Designing a minibinder against a bacterial DUF86 domain-containing protein

Target sequence: MPEFYYAKGRISESLGYITKEMEEFESDYSKKTWSDYQSDKKLQKLMDRTVENILTALIEICGTVLTQEGISCESYGDVLKRTGELFSFSDDEQGTLAKLAIQRNRLAHRYLNFRWQVMKFYSDNKTLIQRLVSLMLEMEVKKQEGNS

Starting binder sequence: SKKDKRIMKIILRVLRKVLRIMRAILRAARAGEITLDELKEFLKLIDAIGSAINNAHMKVNPDVGEEEWESLMDEAFEVYMDLEMIEEEMESQ

The two are predicted to dock like this:
Amino acid sequence: MPEFYYAKGRISESLGYITKEMEEFESDYSKKTWSDYQSDKKLQKLMDRTVENILTALIEICGTVLTQEGISCESYGDVLKRTGELFSFSDDEQGTLAKLAIQRNRLAHRYLNFRWQVMKFYSDNKTLIQRLVSLMLEMEVKKQEGNS
Amino acid sequence: SKKDKRIMKIILRVLRKVLRIMRAILRAARAGEITLDELKEFLKLIDAIGSAINNAHMKVNPDVGEEEWESLMDEAFEVYMDLEMIEEEMESQ
Repeated sequence: MPEFYYAKGRISESLGYITKEMEEFESDYSKKTWSDYQSDKKLQKLMDRTVENILTALIEICGTVLTQEGISCESYGDVLKRTGELFSFSDDEQGTLAKLAIQRNRLAHRYLNFRWQVMKFYSDNKTLIQRLVSLMLEMEVKKQEGNS
Repeated sequence: SKKDKRIMKIILRVLRKVLRIMRAILRAARAGEITLDELKEFLKLIDAIGSAINNAHMKVNPDVGEEEWESLMDEAFEVYMDLEMIEEEMESQ
């Protein structure tokens, strides 16, 4: 169920969490290879969980933003795409965001297929996520300035 | 080893065939020629086949073929994601 009401007062805090998790991934895991990933089950769990945490938090905060803007979504898979649309991301970027949202389900279900490809897909598109996070933060700052 | 290299060639041949089938299913899905139930069953089949292929790959240690393996897996992943997006769209209708 795409319900996001109880977290909306903490948008900037949630964006900070996402940023911190992404920095941790970059610091601890971004240089890991397929061989490292394949041979170390603890590393697999840590990398998978970190990306899952980032994507879950991103979906929740984007859903909160869409709710505040009066935009309804048909599914959790639609949330990131619609948020990208709100911030004028290109059609290709919106499609990539939709694909990122789907990968959270794969990580949560622990499917062995494509796990490494999900890590690469996240890593290859982290700049897109960072742009979305930055735009949402900018929106929140402007809302606070308007309430002065 | 020579055995590992031969098994790897078989794995790559199977993966290439699976990828061709996946692309055919994607074209059919985009054309509206398959149902949501059929797409779900196909994705389940691909999951099972993918698991078997991954298990076979983990049991060999060949010096050659790893670049093609990664390339084919990357391509299969892209097609798989496109199929997942169509599944999501069909479920929302």

All structures and binding effects described here are computed predictions, not laboratory measurements.

M81, on the binder's third helix, rests against the target's K99, Q103 and F121. Is the M81K variant predicted to lose affinity? Yes, a great deal, and the model can no longer place the binder with confidence. Lysine probably brings an unwelcome positive charge near K99, where methionine offered a nonpolar surface. The starting design remains the baseline, against which each variant is judged until another replaces it.

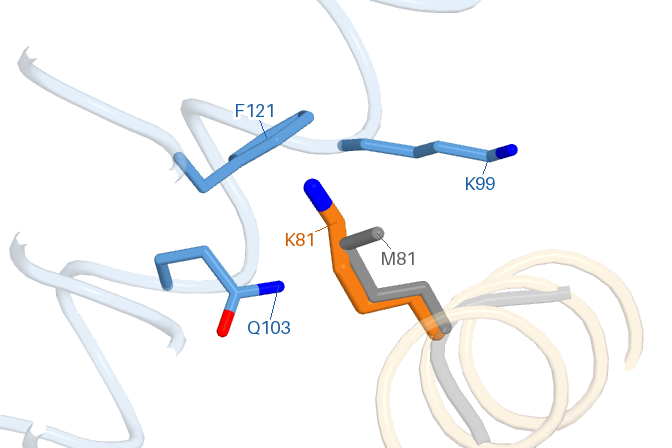
M81K, overlaid on the earlier design's pose, with the old side chain in gray, the new one in orange and target residues K99, Q103 and F121 in blue. Only one of the repeated predictions is pictured each time, with dashes for its possible hydrogen bonds; the discussion ignores those that don't recur across predictions.

On the same helix, Y80 lies against the target's R106 and F114. What does Y80W do to recognition of the target? Predicted recognition suffers, and the baseline stands. Tryptophan touches the same residues, so the contacts do not explain the loss; perhaps the larger ring fits less comfortably.

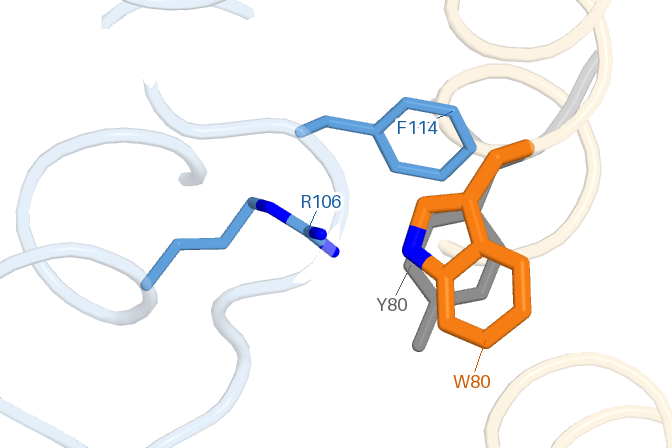
Y80W beside target residues R106 and F114.

The binder's loop residue P62 has no lasting target contact. On the third helix, E70 grazes the target's W34, while E84 touches I102 and forms a salt bridge with R106. Do P62L, E70L and E84Q together leave binding unchanged? No, predicted binding rises sharply, and this variant becomes the baseline.

L70 now packs against W34, L62 stays clear, and Q84 keeps I102 but gives up the salt bridge. The binder's D74 gains a hydrogen bond to Q117, and its E78 loses a salt bridge to K99. Leucine against a tryptophan ring is a plausible source of the gain, but no single mutation can be credited.

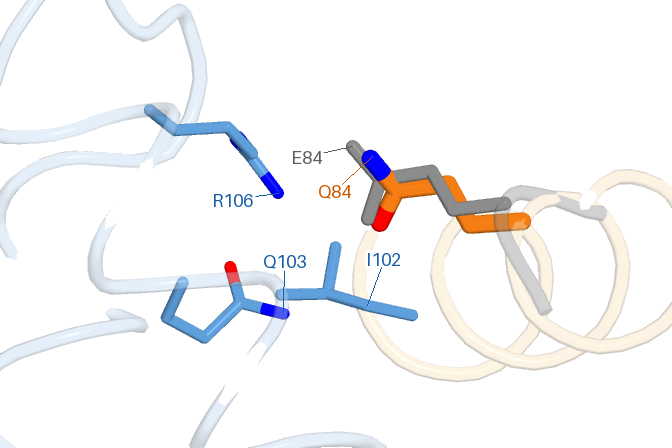
E84Q with target residues I102, Q103 and R106.

Along the third helix, E66 hydrogen-bonds to the target's W34, L70 packs on that ring, and D82 pairs with the target's K99. Do E66M, L70E and D82T strengthen binding? No, modelled binding is far weaker, so we keep the baseline. M66 touches W34 without the hydrogen bond, E70 hardly reaches it, and T82 loses hold of K99. New contacts elsewhere, including a restored salt bridge from the binder's E78 to K99, apparently cannot compensate.

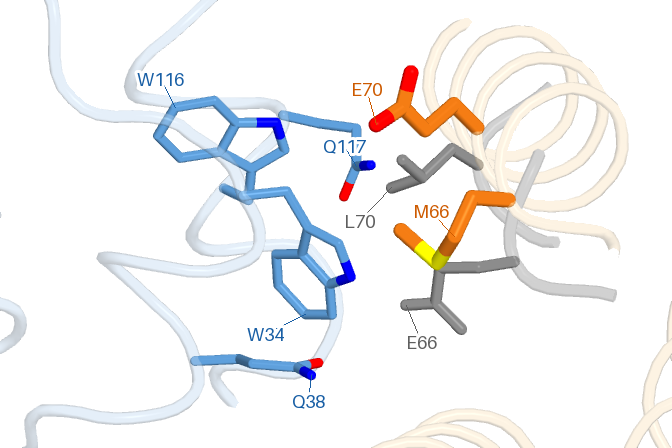
E66M and L70E with target residues W34, Q38, W116 and Q117.

N54, on the binder's second helix, hydrogen-bonds to N113 in a target loop. L62 makes no steady contact, and Q84 touches the target's I102. Does the variant with N54Q, L62Y and Q84W lose affinity? Yes, the predicted loss is large, and it is dropped. Q54 touches N113 without the hydrogen bond, Y62 stays clear, and W84 spreads across I102, N105 and R106. The lost bond or the added bulk could be responsible; touching more of the target need not mean fitting it better.

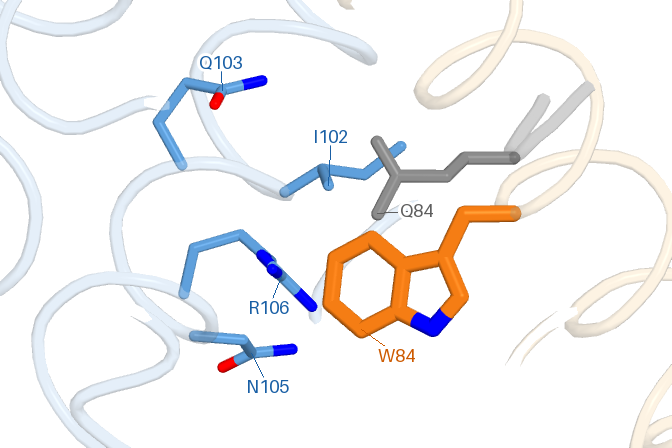
Q84W with target residues I102, Q103, N105 and R106.

D74, on the binder's third helix, hydrogen-bonds to the target's Q117 and forms a salt bridge with K120. How does D74S affect recognition? In the prediction it looks essentially the same, and the baseline keeps aspartate. Serine loses both interactions and only brushes Q117. They may be worth little because water competes well for such polar groups.

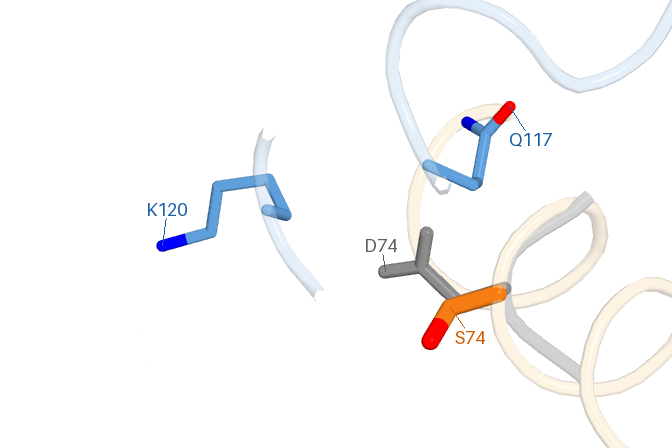
D74S with target residues Q117 and K120.

D47, on the binder's second helix, has a backbone hydrogen bond with the target's N113, and E66 hydrogen-bonds to W34. F77, on the third helix, nestles among the target's Q103, F114, Q117, V118 and F121. Do D47T, E66N and F77Y leave binding unchanged? No, computed binding falls steeply, and none is kept. T47 loses its hold on N113, and N66 touches W34 without a hydrogen bond. Y77 keeps its neighbours and adds a hydrogen bond to Q103. This variant alone cannot apportion the blame.

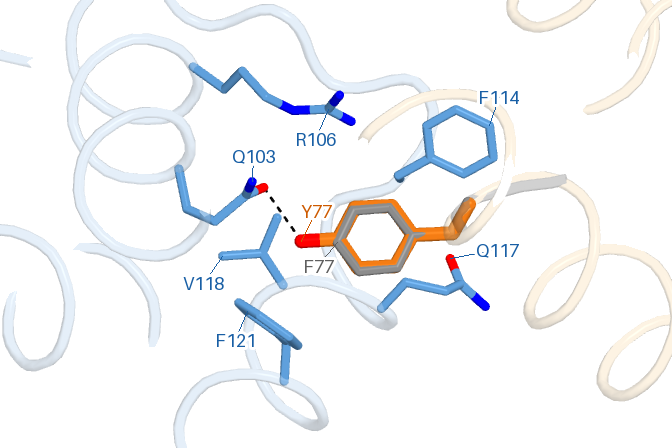
F77Y among target residues Q103, R106, F114, Q117, V118 and F121.

W69, on the binder's third helix, only skims the target's W34. Does W69H strengthen binding? No, binding is predicted to weaken, and tryptophan stays. Histidine skims W34 too, but the binder's D47 and N54 lose their hydrogen bonds to N113, as does D74 to Q117, while new contacts form elsewhere. The large ring may help position the binder's helices, which would explain such distant effects.

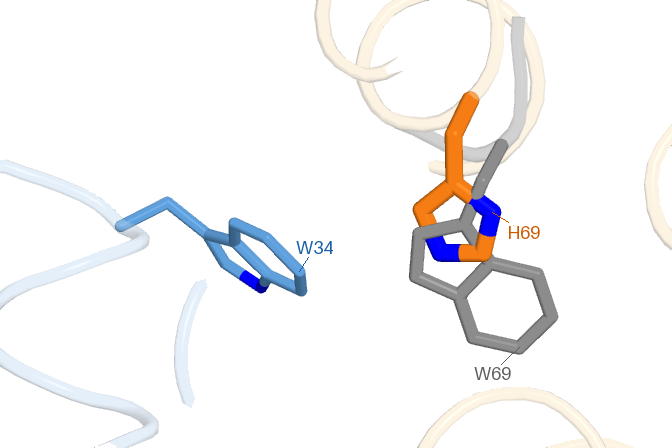
W69H beside target residue W34.

Return to the binder's F77, seated among the target's Q103, F114, Q117, V118 and F121. Does F77Y by itself lose affinity? Yes, predicted affinity is lost, though less than with D47T and E66N alongside, and the baseline holds. Tyrosine again keeps the packing and hydrogen-bonds to Q103. That bond probably does not repay the cost of fitting a hydroxyl into a largely nonpolar pocket.

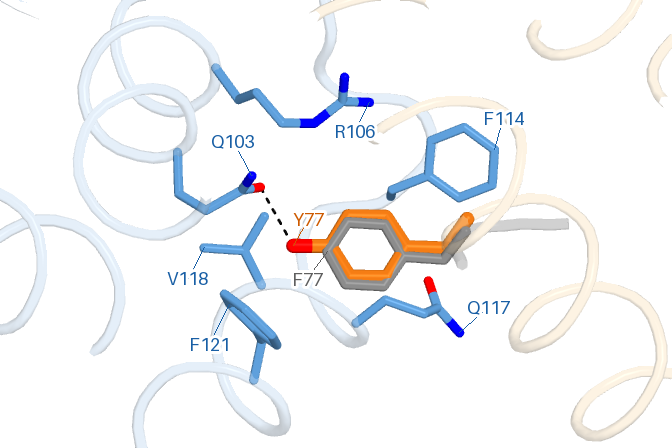
F77Y with target residues Q103, R106, F114, Q117, V118 and F121.

The binder's L62 sits clear of the target, M73 on the third helix leans on the target's F114, and D82 pairs with K99. What becomes of recognition with L62H, M73N and D82Q? It is predicted to suffer badly, so the variant is set aside. H62 stays clear, N73 only grazes N113, F114 and Q117, and Q82 loses the salt bridge. Uncovering F114 and removing the charge pair could both contribute.

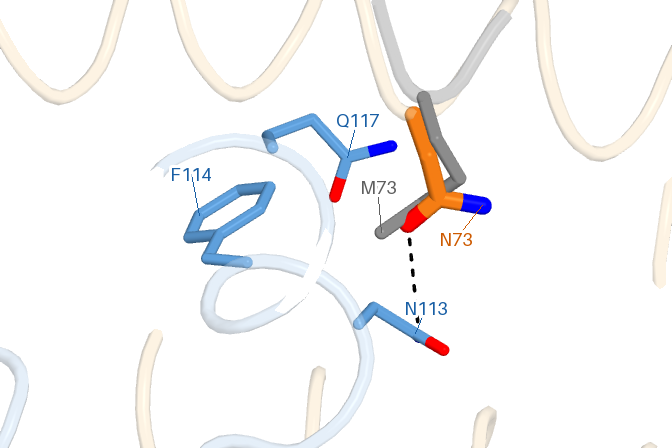
M73N with target residues N113, F114 and Q117.

D47 has its backbone hydrogen bond with the target's N113, while on the third helix A76 touches F114 and E78 barely reaches K99. Do D47L, A76G and E78D leave binding unchanged? No, modelled binding goes down, and the baseline is retained. L47 keeps the backbone bond and packs on N113, but the binder's N54 loses its bond there. G76 scarcely meets F114, and D78 makes no lasting contact. Glycine may also loosen the helix, though its effect is not isolated.

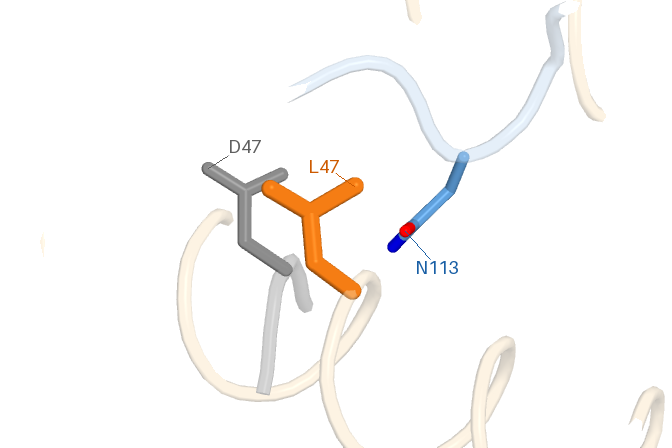
D47L beside target residue N113.

M85, late in the binder's third helix, rests on the target's A98 and K99. Does M85L strengthen binding? No, predicted binding stays about the same, and methionine remains. Leucine lightly touches G95, A98, K99 and I102, while the binder's Q84 gains a hydrogen bond to Q103 and its E88 packs on I102. This patch seems to accept either nonpolar side chain.

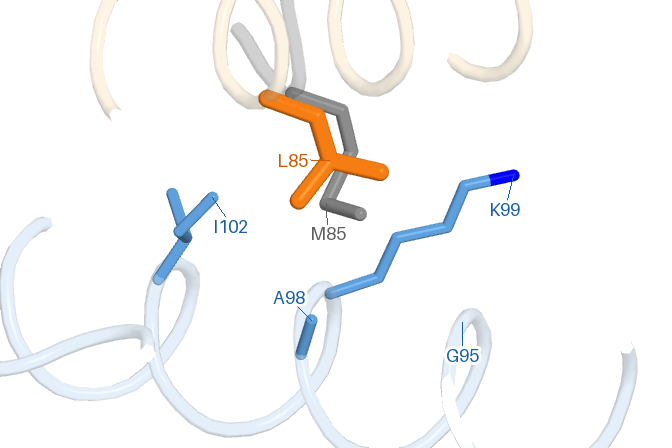
M85L with target residues G95, A98, K99 and I102.

F77 fills the target's pocket around F114, V118 and F121, Y80 lies on R106 and F114, and E88 hydrogen-bonds to the target's S75. Does the variant with F77L, Y80V and E88F lose affinity? Yes, the predicted loss is severe, with no reliable binding pose, and it is discarded. Shrinking both aromatics plausibly hollows out the interface, but with E88F present and no contacts to inspect, that remains a guess.

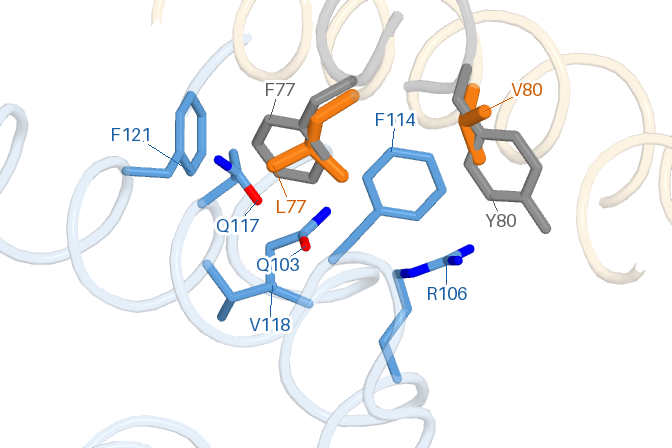
F77L and Y80V with target residues Q103, R106, F114, Q117, V118 and F121.

H57, on the binder's second helix, only brushes the target's W34 and Q38. What is the effect of H57R on recognition? Predicted recognition improves, and this variant becomes the baseline. Arginine packs against W34, as the binder's L62 and W69 now do, and its M58 settles on Q38, although D74 loses its hydrogen bond to Q117. Arginine's long reach and flat, positive tip suit an aromatic ring and may help the neighbours close around it.

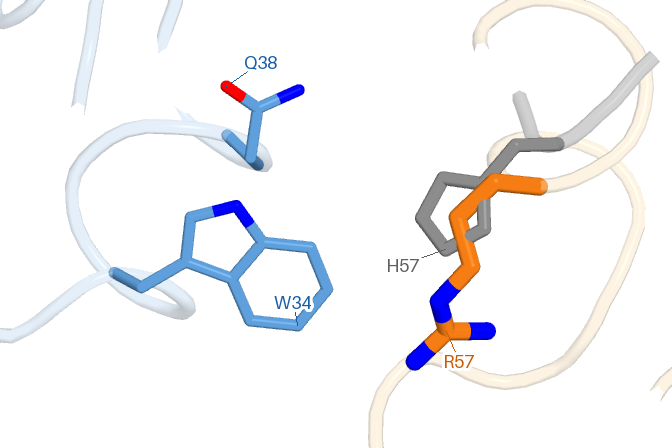
H57R with target residues W34 and Q38.

The binder's small A76 touches the target's F114. Does A76I leave binding unchanged? Yes, essentially so in the model, and the baseline keeps alanine. Isoleucine also rests on F114, and the binder's Y80 gains a hydrogen bond to R106. There appears to be room for a larger side chain but little reward for it.

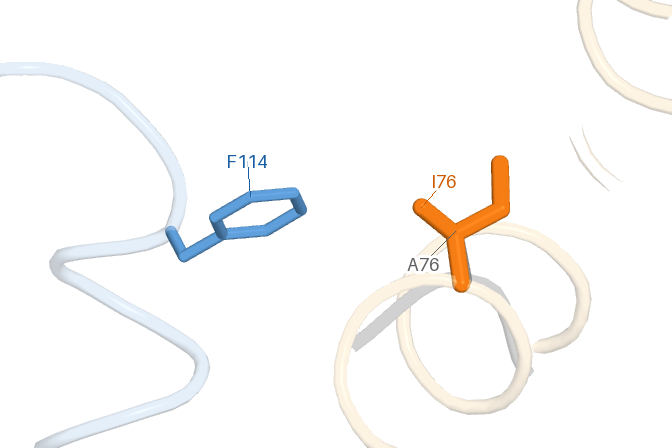
A76I beside target residue F114.

M58, on the binder's second helix, touches the target's Q38, M81 covers K99, Q103 and F121, and M85 rests on A98 and K99. Do M58S, M81V and M85L strengthen binding? No, binding is expected to weaken, and the baseline stays. S58 loses Q38, V81 reaches only K99, and L85 packs on A98, K99 and I102. Since M85L alone made little difference on the previous baseline, the shortened side chains at 58 and 81 are the likelier causes.

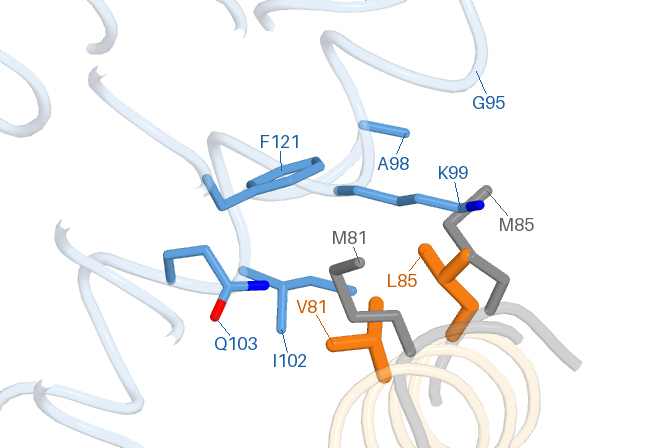
M85L and M81V with target residues G95, A98, K99, I102, Q103 and F121.

The best design overall carries H57R, P62L, E70L and E84Q. It is predicted to bind far better than the starting design, and its modelled interface is confident.

Final binder sequence: SKKDKRIMKIILRVLRKVLRIMRAILRAARAGEITLDELKEFLKLIDAIGSAINNARMKVNLDVGEEEWLSLMDEAFEVYMDLQMIEEEMESQ

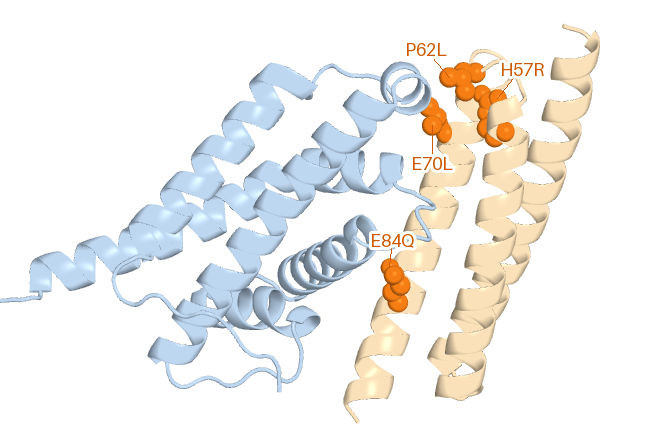
The final complex, with the target in pale blue, the binder in pale orange and side chains that differ from the start as orange spheres.

So what does this target want? The predictions favor a largely nonpolar face on the binder's third helix, laid across the target's F114, V118 and F121. That means phenylalanine rather than tyrosine at 77, tyrosine rather than tryptophan at 80, and a long, uncharged methionine at 81. Around the target's W34 they favor arginine at 57 and tryptophan at 69. Leucine at 70, methionine at 73, glutamine at 84, the hydrogen bonds from 47, 51 and 54 to the target's N113, and aspartate at 82 facing K99 also look worth keeping, though none was changed alone.

There is more freedom at binder positions 74, 76 and 85, which tolerate serine, isoleucine and leucine respectively. The predictions argue against a positive charge at 81 and, less directly, against shrinking the side chains that cover the target's aromatic rings or giving up the hydrogen bonds to N113. An extra hydrogen bond or a bigger side chain is no guarantee of better predicted binding.